User: Here is the target, a thioesterase from Spongiibacteraceae: MSEVNIEPLFDVLIKPRWADQDSMGHINHVQYFRYLEEARVEWLEQAGFGMGGGAHEFGLIMAAVGLNFRREWHHPGLLRGKAWVMRIGNSSFSLKQSLYSEDGNELVADGESTLVCVNREHRPIPLPESARDHLQAHLLAP

And here is the starting design, a 78-residue minibinder: SLNLKYVDPAYPEEDQEEILKIMGFSKKSRKYLKKKIKRVRKEIKAAGEESEIPKFFLLAEVDEDGNLLKEPVLIKRN

Predicted complex (target, then binder):
């Protein structure tokens, strides 16, 4: 796959909780969004986006997020979450995000998300240069 | 197959078309969604809740071609 040739923005193992399953014994679809959200937040904190208290003049908001659910999954099977940058705009960027089996061979869910850089009034502002450079290094071919 | 998408109506208008394309919406659905977003923002403003717009999402369910299967539902995030 084209993503395999670009180092992902993140590549993490996720351990579903037993309680994440519905009465049918399948991981509830909403949990996949949460797994990927947690991975993105951890990466954003490590990369310096939206970090710190009220002293920072910018944050990130989720403008859009979606997932295609490809196969059912069960506790205690580990998931492998990956993302790549699909687009970098003036104030926003979009990620391709995927959940795989632990060994990476089976696609469980995949989709897209878009985040917008905003000030304290929630108005879009340009991506900081350091953030833009980091995203550029993980951008899938245009 | 089930495809769920959440779209923030507060998103800047100048980038909407590109974002909706990235999210996989069909051309017809993107046109509808842009109109829906304008309508939702206007209704929230008319209700005196303009400062609350960033707390809302449109939940959309689409088929494999990105066509809307149902009317998108306005959801307020916690």
């Amino acid at each position: 796959m084209s993503e395999v040739n670009i180092e992902p923005l993140f590549d993490v193992l996720i351990k579903p909780r037993w309680a994440d399953q519905d009465s049918m014994g399948h991981i509830n679809h909403v949990q996949y969004f949460r797994y990927l959200e947690e991975a993105r937040v951890e990466w954003l904190e490590q990369a310096g986006f939206g970090m710190g208290g009220g002293a920072h003049e910018f944050g990130l908001i989720m403008a859009a997020v979606g997932l295609n659910f490809r196969r059912e999954w069960h506790h205690p099977g580990l998931l492998r979450g990956k993302a790549w940058v699909m687009r970098i705009g003036n104030s926003s960027f979009s990620l391709k995000q995927s959940l795989y089996s632990e060994d990476g061979n089976e696609l469980v869910a995949d989709g897209e998300s878009t985040l917008v850089c905003v000030n304290r009034e929630h108005r879009p502002i340009p991506l900081p240069e350091s953030a833009r450079d980091h995203l550029q290094a993980h951008l899938l071919a245009p | 197959s089930l495809n769920l998408k959440y779209v923030d109506p507060a998103y800047p208008e100048e980038d909407q078309e590109e974002i909706l394309k990235i999210m996989g919406f069909s051309k017809k659905s993107r046109k509808y969604l842009k109109k829906k977003i304008k309508r939702v923002r206007k209704e929230i403003k008319a209700a005196g809740e303009e400062s609350e717009i960033p707390k809302f999402f449109l939940l959309a369910e689409v088929d494999e071609d990105g066509n809307l299967l149902k009317e998108p539902v306005l959801i307020k995030r916690n």

Where does it sit?

Model: Its first strand pairs with a target strand through backbone hydrogen bonds to Val65, Leu67 and Phe69. The following loop and helix cover the neighboring target surface, including Ala63, Arg87, Thr114 and Val116. All structures, gains and losses described here are computed estimates rather than measurements.

User: What does the binder mutation N3L do?

Model: It gives a predicted loss. Asn3, in the binder's first strand, lies against target Asn68, and the leucine variant has no reliable placement. A polar partner may suit that amide better.

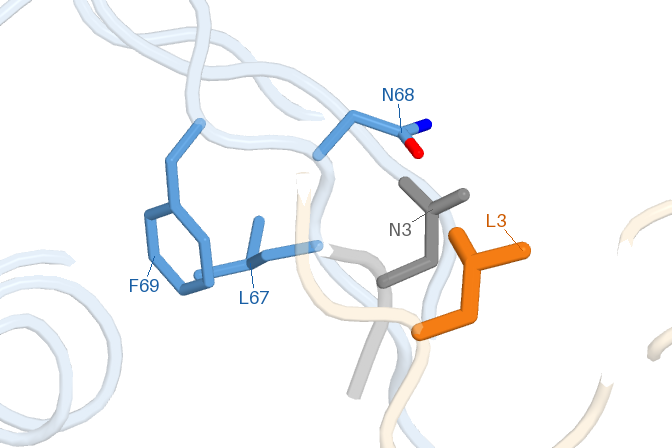
N3L near target Leu67, Asn68 and Phe69, with the old side chain gray, the new one orange and target residues blue. Here and below, any dashes link polar atoms that lie close in one sampled model; the text follows the consensus of the predictions, so the two can differ.

User: And M23Y, in the helix?

Model: The modelled interaction gets weaker. Binder Met23 fits against target Ala64, Val65 and Glu112. With tyrosine the pose is uncertain, perhaps because a rigid ring cannot settle where the flexible chain does.

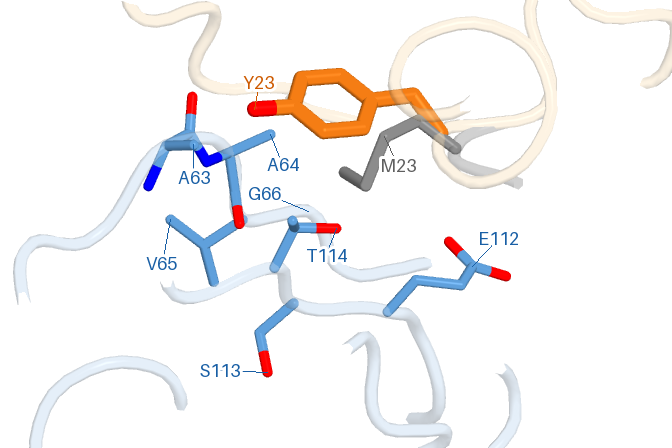
M23Y laid onto the earlier pose, near target Ala64, Val65 and Glu112.

User: What about Y6E?

Model: This is a better predicted binder and becomes the best design so far. Binder Glu6 keeps the tyrosine's backbone hydrogen bond and packing with target Val65, but gives up contact with Phe33. The ring appears dispensable, though the contacts don't explain the gain.

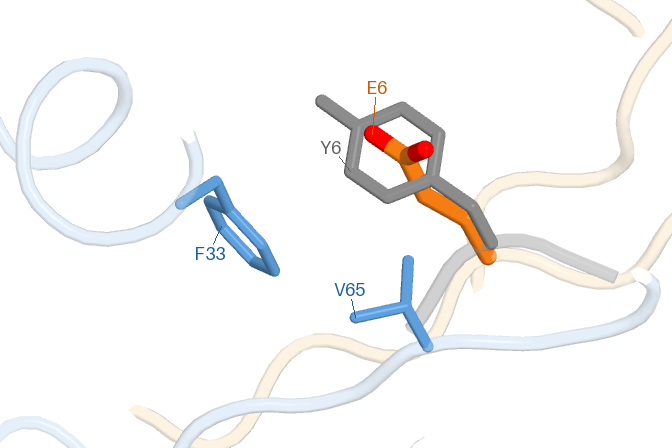
Y6E beside target Phe33 and Val65.

User: How does L4M fare on that background?

Model: Its predicted effect is negative. Binder Leu4 pairs with the backbone of target Leu67 and rests on Phe69, while the methionine variant cannot be placed with confidence. Branched leucine may fill this spot more snugly.

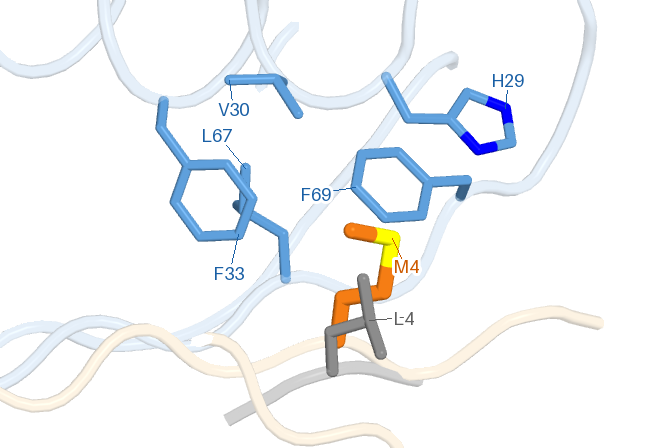
L4M among target His29, Phe33, Leu67 and Phe69.

User: And L2Q?

Model: It brings a large predicted loss. Binder Leu2 nestles against target His29 and Phe69, with a backbone hydrogen bond to the latter. Glutamine leaves the pose unresolved, suggesting that these rings favor a nonpolar neighbor.

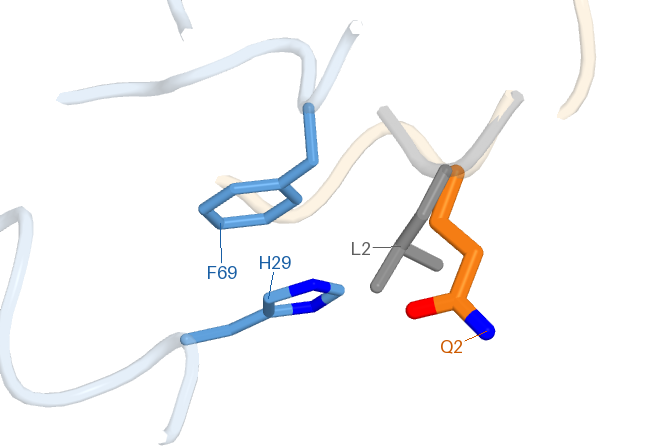
L2Q beside target His29 and Phe69.

User: What happens with E18L?

Model: It is predicted to diminish binding sharply. Glu18, on the binder's helix, lies against target Arg87 and forms a salt bridge with it. Leucine cannot pair with that charge, a plausible reason why no dependable pose emerges.

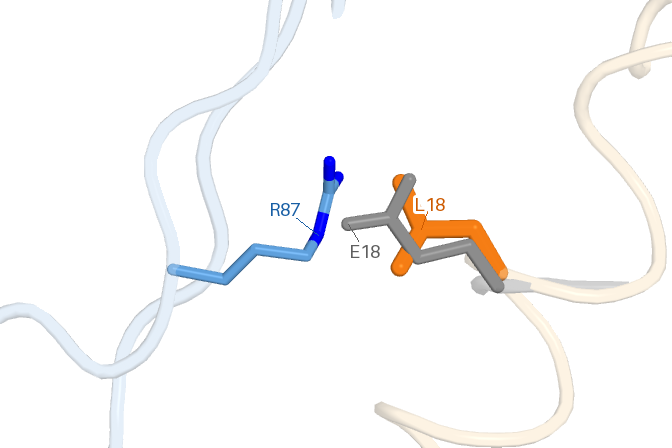
E18L laid onto the earlier pose, beside target Arg87.

User: What about Y11E, in the loop?

Model: The result is a far poorer predicted binder. Binder Tyr11 covers target Ala63 and Val116, whereas the variant has no trustworthy placement. Putting a charge on this nonpolar patch is probably costly.

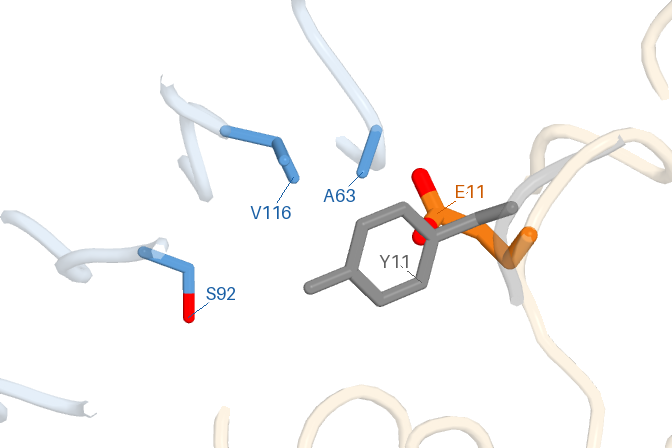
Y11E laid onto the earlier pose, near target Ala63, Ser92 and Val116.

User: And E18D?

Model: The modelled interaction gets much weaker, and the pose becomes uncertain. Aspartate keeps the charge of binder Glu18 but is one carbon shorter, so reaching target Arg87 may require length as well as charge.

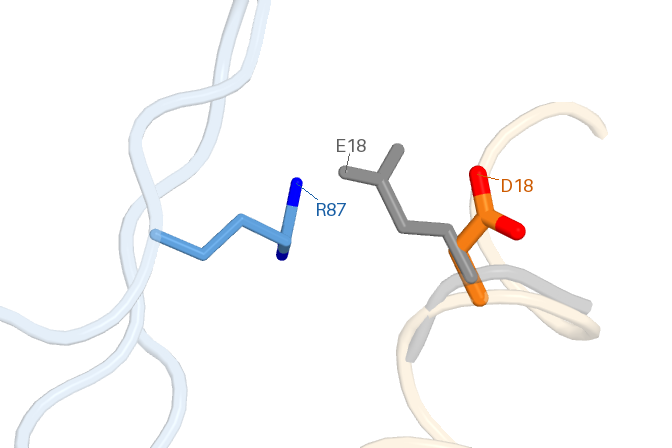
E18D beside target Arg87.

User: What does Y11L do?

Model: This step is a predicted loss. Binder Leu11 still touches target Ala63 but misses Val116, suggesting that it spans less surface than tyrosine. Elsewhere, binder Pro54 gains contact with target His122, but the strand loosens: binder Leu2 loses its contact with target His29 and its backbone bond to Phe69, and binder Leu4 also leaves Phe69.

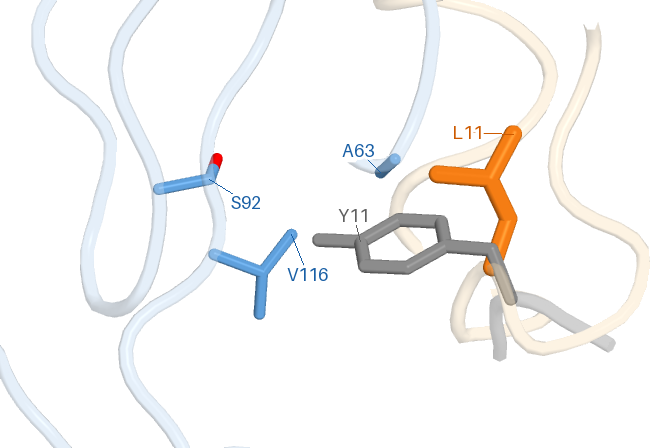
Y11L near target Ala63, Ser92 and Val116.

User: How about E18G?

Model: The predicted effect is strongly negative, with no reliable pose. Glycine removes the binder side chain that pairs with target Arg87, and may also destabilize the helix.

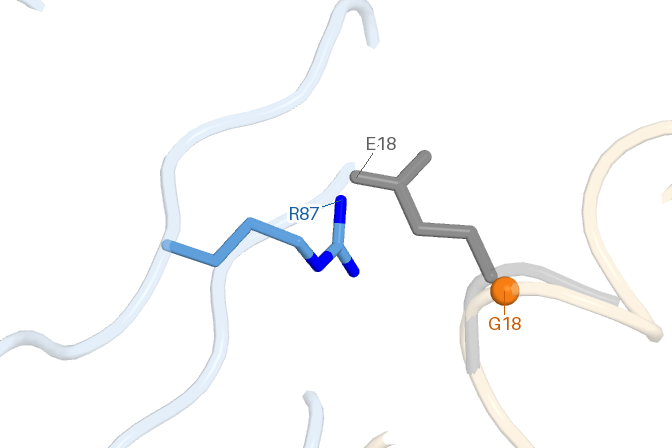
E18G beside target Arg87.

User: And D8R?

Model: It is predicted to diminish binding. Asp8, in the binder's loop, sits against target Ala63 and shares a backbone hydrogen bond with it. The arginine variant cannot be placed confidently, possibly because it is too bulky for so close an approach.

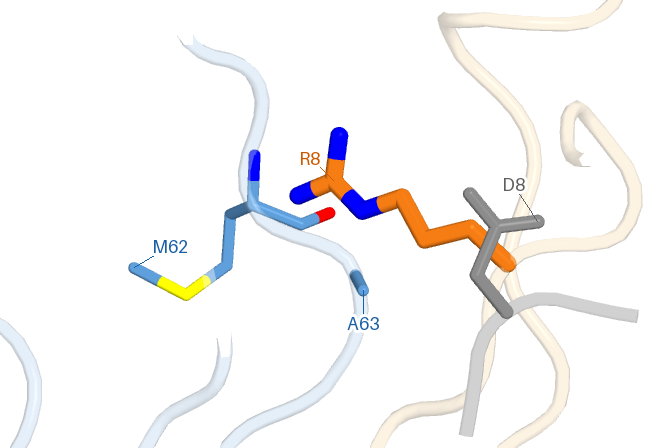
D8R beside target Met62 and Ala63.

User: What comes of L2M?

Model: It makes a poorer predicted binder, with an uncertain pose in place of binder Leu2's fit against target His29 and Phe69. The loss is smaller than with glutamine, which suggests that both nonpolar character and shape matter here.

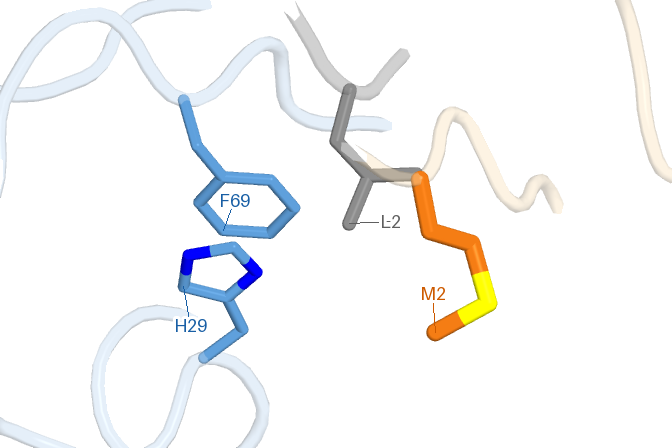
L2M beside target His29 and Phe69.

User: What about D15M?

Model: It gives a large predicted gain and joins Y6E in the best design so far. Asp15, on the binder's helix, only grazes target Ser92, whereas methionine reaches Val116 and Pro124. Covering that nonpolar patch probably drives the gain.

Other contacts shift too. Binder Pro12 meets target Val118, and binder Ile19 meets target Val116 as binder Tyr11 leaves it. Binder Glu6 trades packing against target Val65 for a salt bridge with Arg34. The bridge from binder Glu18 to target Arg87 disappears, so it seems dispensable in this arrangement.

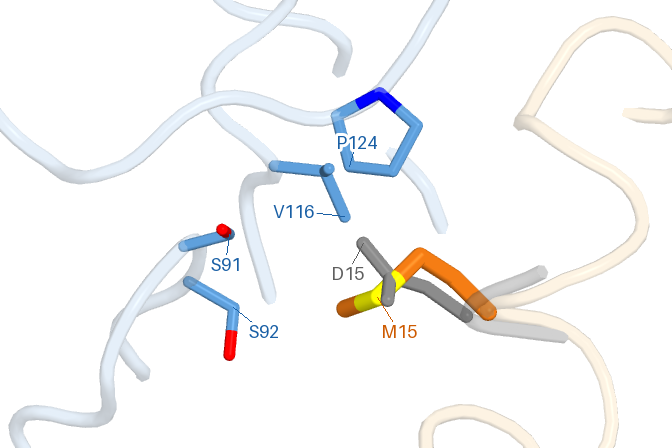
D15M with the old binder laid onto the new pose, near target Ser92, Val116 and Pro124.

User: How does E6R fare from there?

Model: The modelled interaction gets much weaker. Binder Arg6 keeps the contact with target Phe33 and the backbone bond to Val65, adds packing on Val65, and bridges to Glu37 instead of Arg34. Binder Tyr11 and Leu59 pick up target Ile61 and Phe33, respectively, and binder Arg77 is no longer near the like charge of target Arg34. However, binder Pro12 and Ile19 lose target Val118 and Val116. Those losses, or a new positive charge near Arg34, may outweigh the additions.

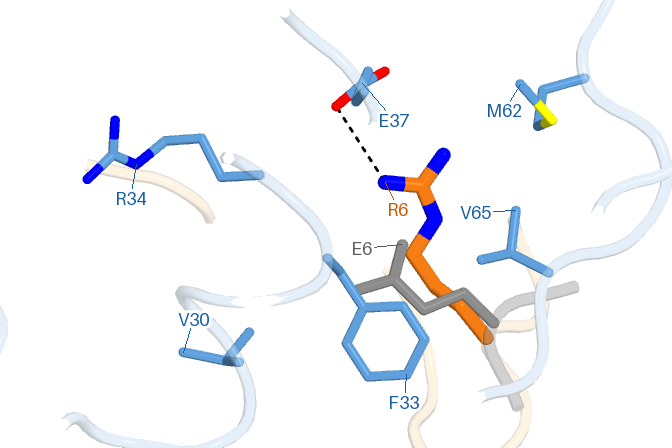
E6R among target Phe33, Arg34, Glu37 and Val65.

User: And D8S?

Model: It is predicted to boost binding and is carried forward with Y6E and D15M. Binder Ser8 keeps the aspartate's packing and backbone bond with target Ala63, while binder Tyr11 gains target Ile61. Target Arg34 loses both its salt bridge to binder Glu6 and its unfavorable closeness to binder Arg77. A small, neutral residue may suit this loop better than either charged one.

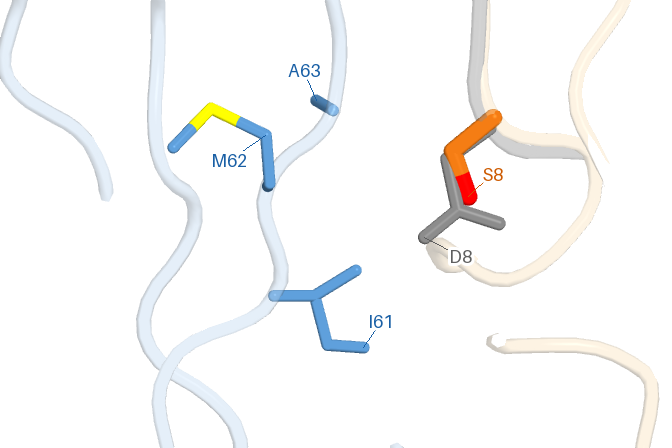
D8S beside target Ile61, Met62 and Ala63.

User: What does E6I do?

Model: It causes a large predicted loss. Like glutamate, binder Ile6 touches target Phe33 and bonds to the backbone of Val65. It adds packing on Val65, while binder Tyr11 loses target Ile61. These modest changes don't explain so large a drop.

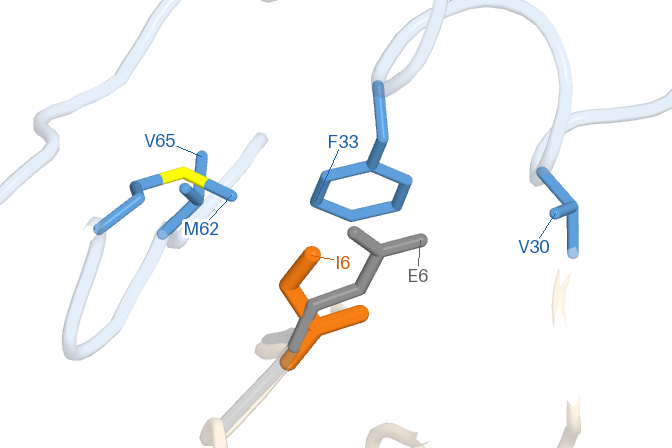
E6I among target Val30, Phe33, Met62 and Val65.

User: Which design is best overall?

Model: The one carrying Y6E, D8S and D15M, a far better predicted binder than the start, with a confidently modelled interface: SLNLKEVSPAYPEEMQEEILKIMGFSKKSRKYLKKKIKRVRKEIKAAGEESEIPKFFLLAEVDEDGNLLKEPVLIKRN

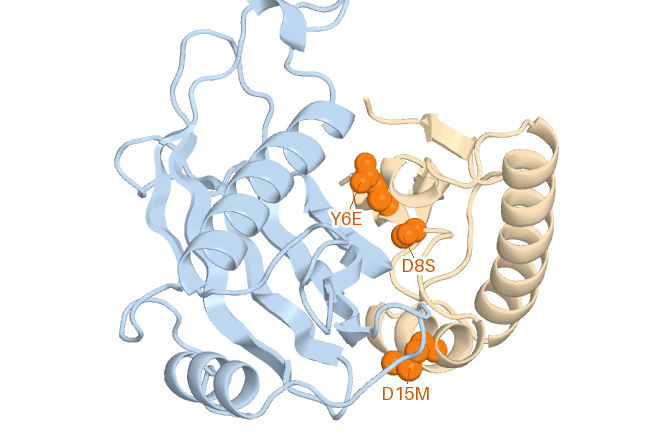
The whole complex, with the target pale blue, the binder pale orange and the side chains from Y6E, D8S and D15M as orange spheres.

User: So what does this target want from a binder?

Model: The predictions favor a strand whose positions 2, 4 and 6 pair with the backbone of target Phe69, Leu67 and Val65. Leucine is preferred at binder positions 2 and 4, against the target's rings, and asparagine at 3. At 6, glutamate beats tyrosine, arginine and isoleucine, though its salt bridge is not a constant feature.

In the binder's loop, they favor small, neutral Ser8 and aromatic Tyr11 around target Ala63. On the helix, they favor nonpolar Met15 against target Val116 and Pro124, and flexible Met23 against target Ala64 and Val65, with binder Ile19 packing between them. Binder Glu18 beats every replacement tried, although those comparisons precede D15M and it lies outside the final interface.

The predictions disfavor glutamine at 2, a negative charge or smaller side chain at 11, and extra bulk at 8 or 23. Even swapping a strand leucine for methionine is expected to weaken binding.